# Mutational analysis of a nanobody designed against UPF0125 protein PCNPT3_07540

The target was the UPF0125 protein PCNPT3_07540 from Alteromonadales.

Target sequence: MSEMIDIEVVYGLPHKQVLLSVSVPEGSSIEQSLHLSGITQHFPQIIISEAKVGIFSRIEKLDYTLKAGDRIEIYRPLTADPKEMRKLRAAKMAQKNK

Starting nanobody, numbered sequentially along the chain: QVQLVESGGGVVQPGRSLRLSCAASGFTPNTILMGWYRQAPGKQRELVASITIITGSTNYADSVKGRFTISRDNSKNTMYLQMNSLKPEDTAVYYCAKFDRVRLGRNRAYWGQGTQVTVSS

The two are predicted to dock like this:
């Protein structure tokens, strides 16, 4: 069976900050872990595939393999793809209509 | 009783292709994404590729970009990994995985038993 590691994801605006603790399989990348974290439920403007990220204030690639205890820092994304935003809104509405 | 069954592994020469399949049985309404991990002898398990269920967004390990393609057939509840231009360093046991949301920040993972891919020099 796969071993799980605990990691954190942080992102925030001046009036709203979120720190998520998430358990992901050992060997997961930053990009995979951002999807598993649910951070886009709090900040739907984040386009994970284009996000600028770091570990403890060091910029890293989205394919960086996480270690237990890592904290993923999402830097302010300036990219807002209208197609991805429409997909995210549709996905959120489908979950709410449950 | 969710079951994931991989198939399509084997022994191939460098430069050749393989297509892995992962058939999922059992329905759960809260799946976030599915993906492929691999583990080579003496190495840590690593993510190879994943695909989100609702949006279809894919991501890949840098070592496989441009060579591997993940896809799904929703009608058959099956995920695929097309592996082109295989290299000896792709030799590993490949596992499919399915991740369901339990609650924010907490997921449940389902794993297949794995299929061996060997790229002999």
């Amino acid at each position: 069976m796969s071993e799980m590691i605990d990691i954190e994801v942080v992102y925030g605006l001046p009036h709203k900050q979120v720190l998520l603790s998430v358990s992901v399989p050992e060997g997961s990348s930053i990009e995979q872990s951002l999807h598993l974290s649910g951070i886009t439920q709090h900040f739907p403007q984040i386009i994970i595939s284009e996000a600028k990220v770091g570990i403890f204030s060091r910029i890293e690639k989205l394919d960086y393999t996480l270690k237990a205890g890592d904290r993923i820092e999402i830097y302010r994304p300036l990219t807002a793809d209208p197609k991805e935003m429409r997909k995210l809104r549709a996905a959120k509405m489908a979950q709410k209509n449950k | 009783q969710v079951q994931l069954v991989e198939s399509g592994g084997g022994v191939v020469q460098p430069g050749r292709s393989l297509r892995l399949s992962c058939a999922a049985s059992g329905f759960t309404p809260n799946t976030i994404l599915m993906g492929w991990y691999r583990q080579a002898p003496g190495k840590q398990r690593e993510l190879v590729a994943s695909i989100t269920i609702i949006t279809g967004s894919t991501n890949y390990a840098d070592s496989v970009k441009g060579r591997f393609t993940i896809s799904r057939d929703n009608s058959k509840n099956t995920m695929y990994l097309q592996m082109n231009s295989l290299k000896p360093e792709d030799t590993a046991v490949y596992y499919c995985a399915k991740f369901d949301r339990v609650r924010l920040g907490r997921n449940r993972a389902y794993w297949g038993q794995g299929t061996q891919v060997t790229v002999s020099s």

All structures and binding outcomes described here were computed rather than measured.

## 1. R101N and G105I

Predicted affinity after R101N and G105I, both in CDR3, stood far below that of the starting design, which remained the template. Binder Arg101 had hydrogen-bonded to the backbone of target Leu36, while Gly105 grazed target Ser21, Val22, Ser23 and Ser37. The variant could not be placed reliably. Asparagine may have lacked the reach for that bond, or isoleucine may have crowded the surface.

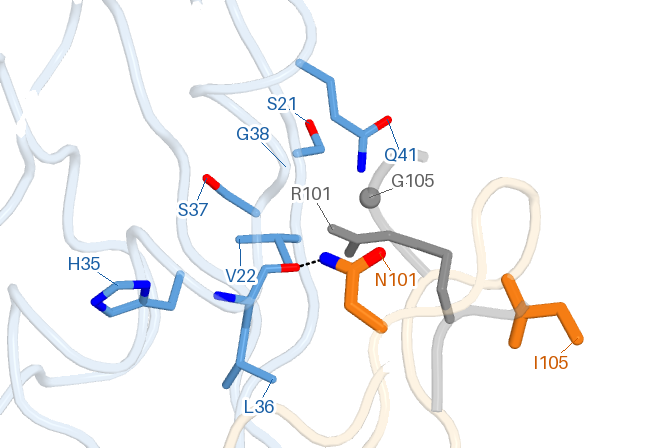
R101N and G105I near target Leu36 and Ser37, with old side chains gray, new ones orange and target residues blue. Dashes in these pictures mark polar contacts in a single prediction; the text goes by what most predictions agree on, which may be fewer bonds.

## 2. T55D, N59Y and F99L

Against the template, T55D, N59Y and F99L together likely lost on predicted binding and were dropped. In CDR2, Thr55 had made no persistent contact and Asn59 had rested on target Glu31. In CDR3, Phe99 had covered target Pro25 and Leu36. A smaller leucine might cover this nonpolar patch less well, but no dependable pose emerged to test the idea.

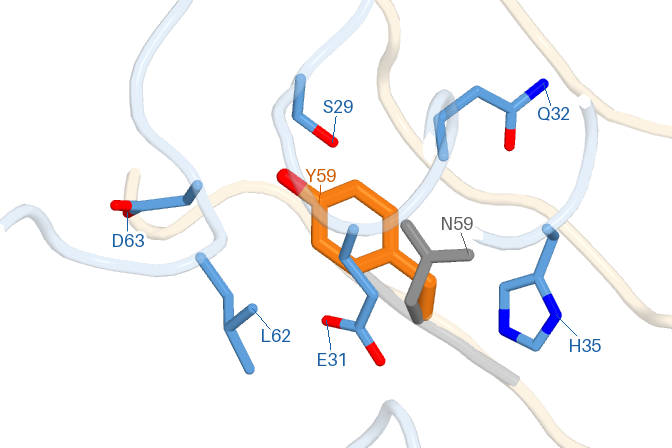
N59Y, overlaid on the template's pose, near target Glu31 and Gln32.

## 3. T52V

Under T52V, computed affinity moved upward, and the variant became the template. Both residues at this CDR2 position lay against target His35, so replacing a hydroxyl with a methyl probably gave the ring a better nonpolar partner. Binder Ile32, Leu33 and Phe99 gained contacts with target Leu36, Gln32 and Met4, respectively, although framework Tyr37 and Gln44 lost their hydrogen bonds to the target.

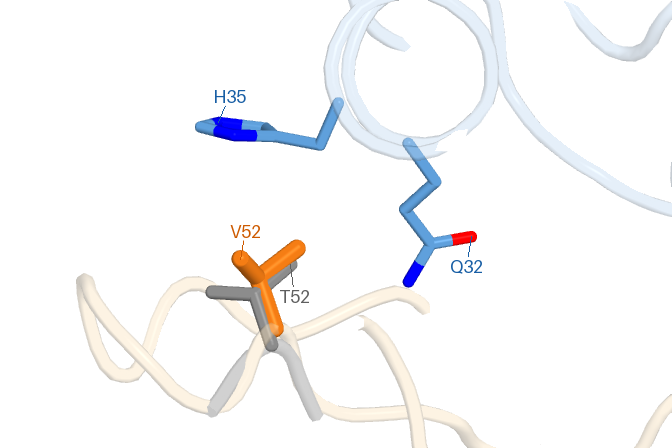
T52V near target Gln32 and His35, with the previous binder overlaid on the new pose.

## 4. G105P

Introducing G105P gave much looser predicted binding, and the template was kept. In that template, Gly105 formed a main-chain hydrogen bond with the backbone of target Ser37. Proline has no amide hydrogen and restricts backbone angles, so it may have been incompatible with this CDR3 arrangement. The variant's own placement was uncertain.

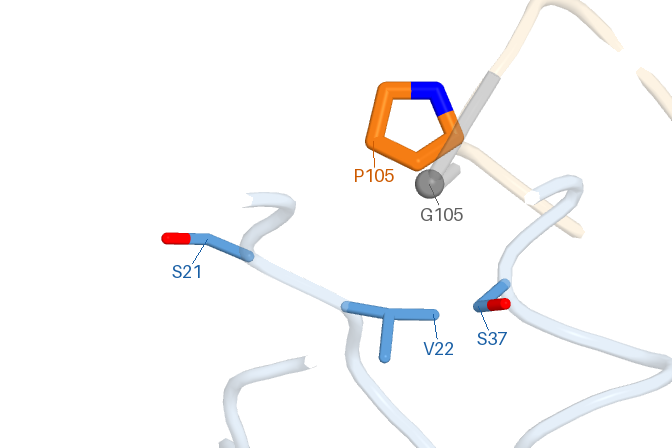
G105P beside target Ser21, Val22 and Ser37.

## 5. N59S and N107Y

The N59S and N107Y variant was expected to bind far more tightly than the template, and replaced it. In CDR3, Asn107 had hydrogen-bonded to the backbone at target Ser23 and Leu36. Tyrosine kept only the Ser23 bond but packed against both residues, plausibly because its ring offered a broader surface. Binder Ser59 gave up the asparagine's bond to target Gln32 and only brushed Glu31.

The pose also shifted. Binder Tyr37 regained its bonds to target Ser28 and Gln32, and binder Leu33 met target His35, while Ile32, Ser50 and Phe99 of the binder lost contacts. This comparison did not separate the two mutations.

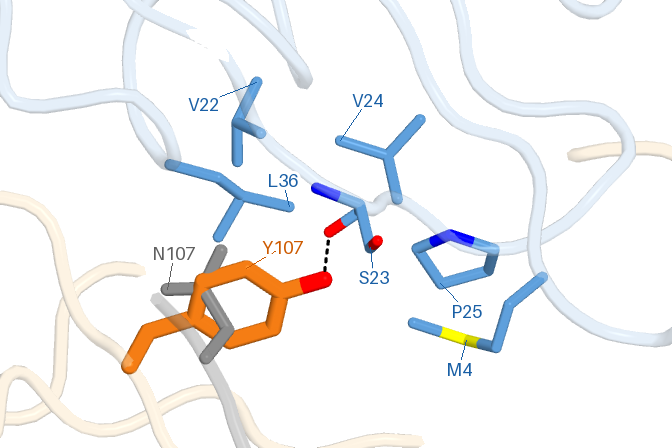
N107Y among target Ser23, Pro25 and Leu36.

## 6. P29S, I32Y and S59N

Applied to the template, P29S, I32Y and S59N strongly disfavored modelled binding and were discarded. In CDR1, Pro29 had lacked a stable contact and Ile32 had leaned on target His35. Binder Ser59 had scarcely reached target Glu31. Tyrosine may have been too bulky beside the histidine, but without a trustworthy pose the cause stayed open.

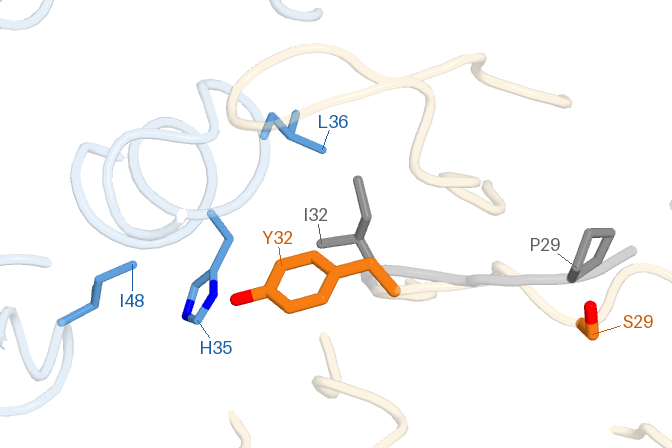
I32Y and P29S, overlaid on the template's pose, with target His35, Leu36 and Ile48.

## 7. S59L

Computed affinity after S59L stood below that of the template, which was retained. Leucine packed against target Glu31, which serine had hardly touched. The added contact did not explain the decline, although shielding a carboxylate from water with a nonpolar group can be costly.

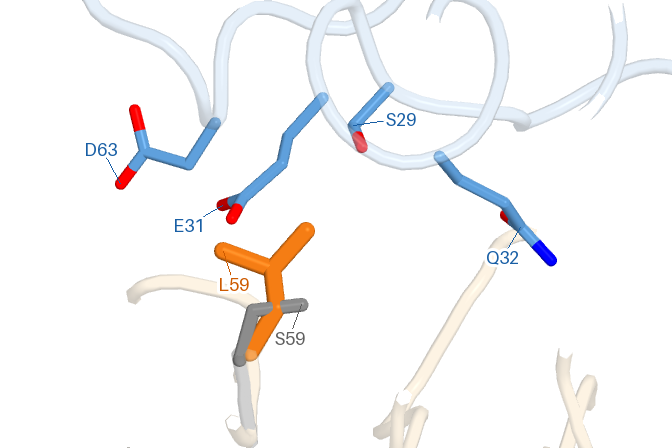
S59L near target Glu31 and Gln32, with the previous binder overlaid on the new pose.

## 8. L104I

Against the template, L104I likely tied on predicted binding and was not adopted. Both isomers at this CDR3 position sat against target Gln41 and His42, suggesting that the site tolerated either branching pattern. A new hydrogen bond from binder Arg101 to target Gln41 brought no evident benefit.

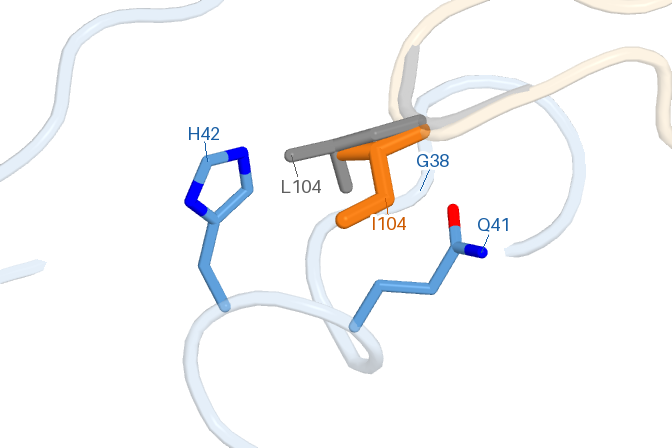
L104I beside target Gly38, Gln41 and His42.

## 9. G105P

Under G105P, the modelled affinity of the current template hardly moved, and glycine was retained. Gly105 had skimmed target Ser37 and Gln41, whereas proline skimmed Leu36, and binder Leu104 lost contact with target His42. Unlike in variant 4, the glycine had no backbone hydrogen bond to lose, which may explain why proline was now tolerated.

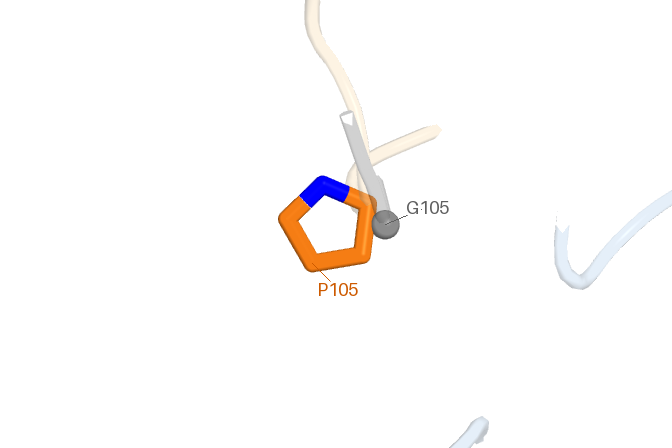
G105P, with the previous binder overlaid on the new pose and no target residue close enough to draw.

## 10. F99I and R101Y

Introducing F99I and R101Y gave much looser computed binding, and neither was kept. Binder Phe99 had covered target Pro25 and Leu36, while Arg101 had bonded to the backbone of target His35 and Leu36 and lain against Gln41. No reliable complex emerged. Losing either the ring at position 99 or the guanidinium, a good donor to backbone carbonyls, could have been responsible.

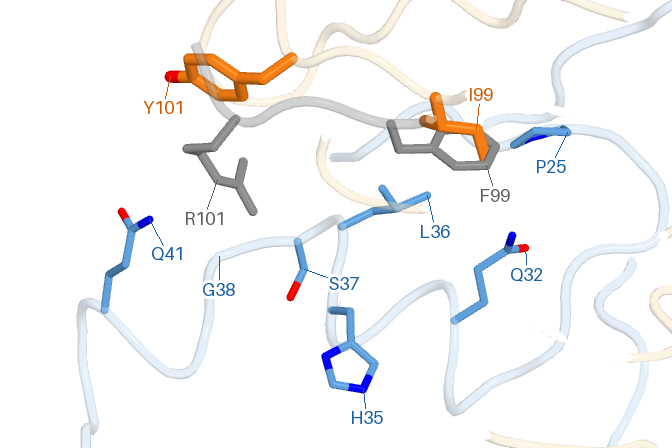
F99I and R101Y near target Pro25, His35, Leu36 and Gln41.

## 11. S59E

The S59E variant was expected to bind less tightly than the template and was set aside. Where serine had made only slight contact, glutamate hydrogen-bonded to target Ser29 and pressed against target Glu31. Repulsion between the neighboring carboxylates probably outweighed the new bond.

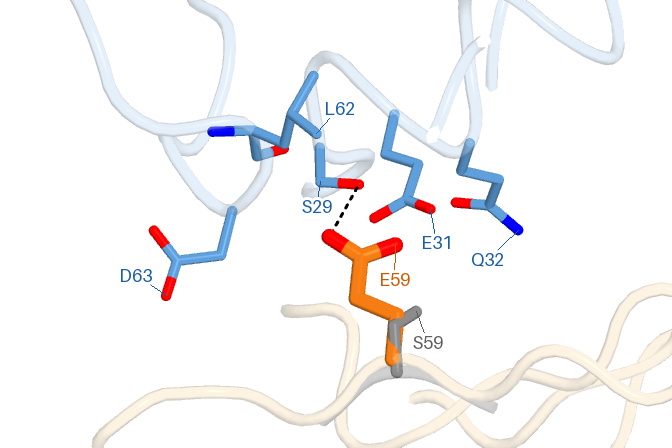
S59E beside target Ser29 and Glu31.

## 12. S59L, L104I and G105P

Applied together, S59L, L104I and G105P favored predicted binding, and this variant became the template. Binder Leu59 packed against target Glu31 and Gln32, and binder Ser50 regained its bond to Gln32. Ile104 kept the contact with target Gln41 but exchanged His42 for Leu20 and Gly38. Pro105 lay lightly along target Leu20 to Val22, Leu36 and Ser37.

Singly, on the same template, these mutations had been neutral or unfavorable. The gain therefore appeared cooperative, perhaps because CDR2 and CDR3 settled differently when altered together.

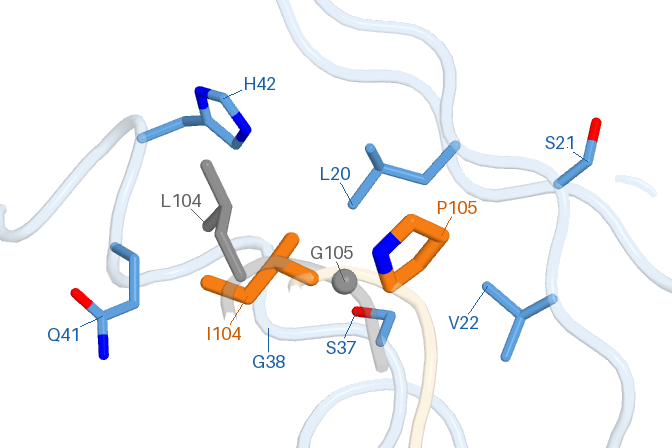
L104I and G105P near target Leu20, Gly38 and Gln41.

## 13. L33H and Y107V

Predicted affinity after L33H and Y107V stood far below that of the template, and both were rejected. In CDR1, Leu33 had contacted Gln32, His35 and Leu36 on a target helix, while binder Tyr107 had spanned target Ser23 and Leu36. The variant's pose was unresolved. Histidine may have been too polar for that helix face, and valine lacked tyrosine's reach.

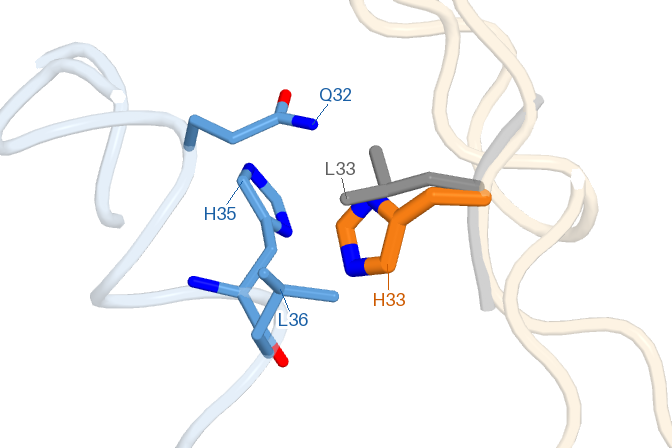
L33H, overlaid on the template's pose, near target Gln32, His35 and Leu36.

## 14. R103T, I104P and Y107N

Against the template, the CDR3 mutations R103T, I104P and Y107N likely lost heavily on computed binding and were not carried forward. Binder Arg103 had no consistent partner, but Ile104 had packed against target Leu20, Gly38 and Gln41, and Tyr107 against target Ser23 and Leu36. Lost packing or a proline-distorted loop were plausible causes, though no credible pose distinguished them.

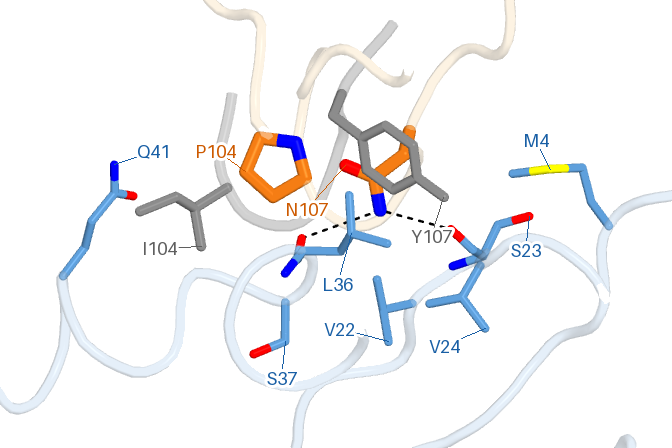
Y107N and I104P with target Ser23, Leu36 and Gln41.

## 15. V52T and Y107N

Under V52T and Y107N, both reversions to starting residues, modelled affinity moved sharply downward, and the template stayed. Binder Thr52 still met target His35, but Ile32 and Leu33 of CDR1 no longer did. Asn107 bonded to the backbone of target Leu36, losing tyrosine's packing and its bond to target Ser23. The salt bridge from framework Lys65 to target Asp63 also disappeared, while binder Pro105 gained contact with target Ser21. With variants 3 and 5, this suggested that nonpolar coverage of target His35 and Leu36 mattered.

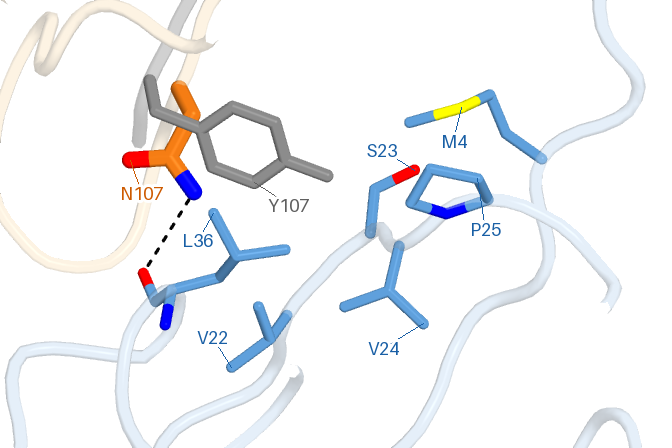
Y107N beside target Ser23, Pro25 and Leu36.

## 16. V52S and P105L

Introducing V52S and P105L gave much looser predicted binding, leaving the template unchanged. Serine barely reached target His35, on which valine had rested. Leu105 made firmer contact with target Leu20 than proline had, but binder Leu59 and Ile104 lost target Gln32 and Gly38, respectively. Either poorer coverage of the histidine or extra bulk in CDR3 could have caused the drop.

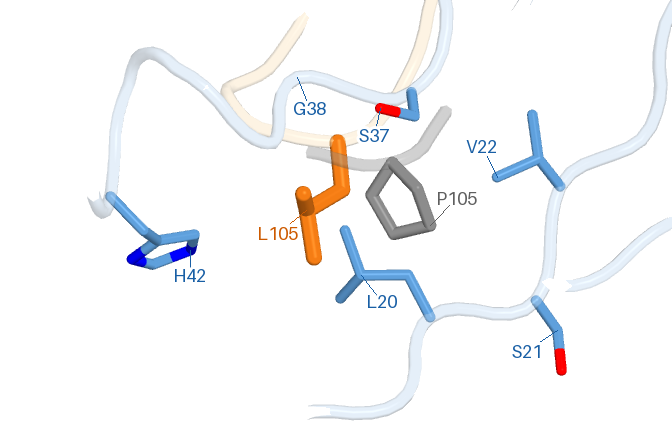
P105L near target Leu20, Ser21 and Gly38.

## 17. I32W, V52S and L59R

The I32W, V52S and L59R variant was expected to bind far less tightly than the template and was discarded. Binder Ile32 and Val52 had both contacted target His35, and binder Leu59 had lain against target Glu31 and Gln32. No convincing pose was obtained. Arginine could in principle pair with Glu31, but enlarging one partner of His35 while shrinking another may have spoiled the fit.

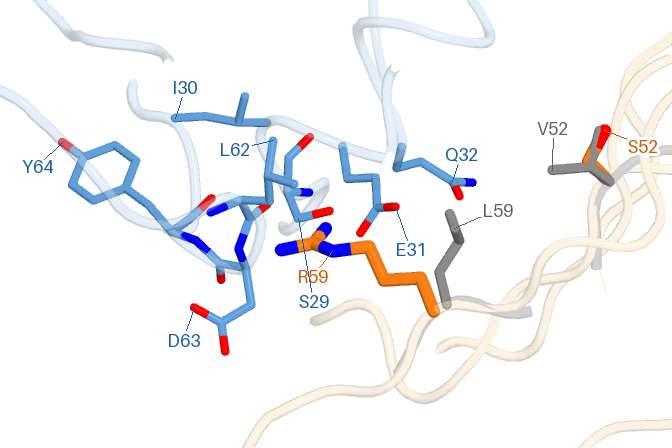
L59R and V52S, overlaid on the template's pose, with target Glu31, Gln32 and Asp63.

## Final design and interface preferences

Variant 12 was the best design, with predicted binding far better than at the start. It carried T52V, N59L, L104I, G105P and N107Y.

Final sequence: QVQLVESGGGVVQPGRSLRLSCAASGFTPNTILMGWYRQAPGKQRELVASIVIITGSTLYADSVKGRFTISRDNSKNTMYLQMNSLKPEDTAVYYCAKFDRVRIPRYRAYWGQGTQVTVSS

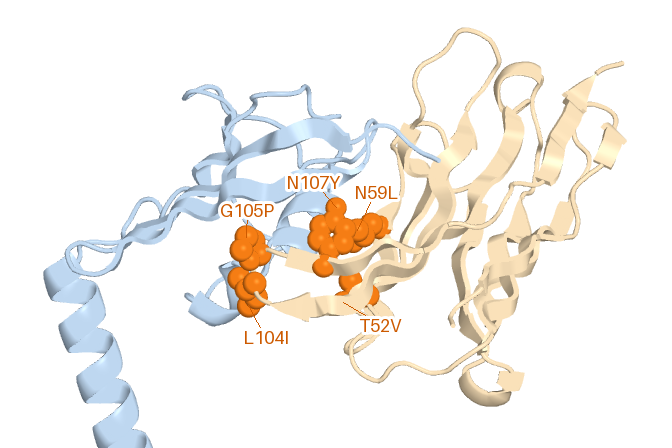
The final complex, with the target pale blue, the binder pale orange and side chains that differ from the start as orange spheres.

The predictions favored nonpolar coverage of target His35 and Leu36, supplied by the binder's aliphatic Ile32, Leu33 and Val52 and aromatic Phe99 and Tyr107. They also favored long hydrogen-bond donors, Arg101 and Tyr107, that reached the target backbone. In the framework, Tyr37 bonded to target Ser28 and Gln32, the Leu47 backbone paired with target Gly27, Lys65 bridged to target Asp63, and Trp111 covered target Ser2 and Pro25. Binder position 104 accepted leucine or isoleucine, and Leu59, Ile104 and Pro105 helped as a set but not singly.

The predictions argued against an acidic residue facing target Glu31, and against proline at binder position 105 when that backbone was hydrogen-bonded to the target. Small polar residues at binder position 52 were also disfavored. Large aromatics at binder position 32 and replacements of Leu33, Phe99, Arg101 or Tyr107 appeared best avoided, although that evidence came only from combined mutations.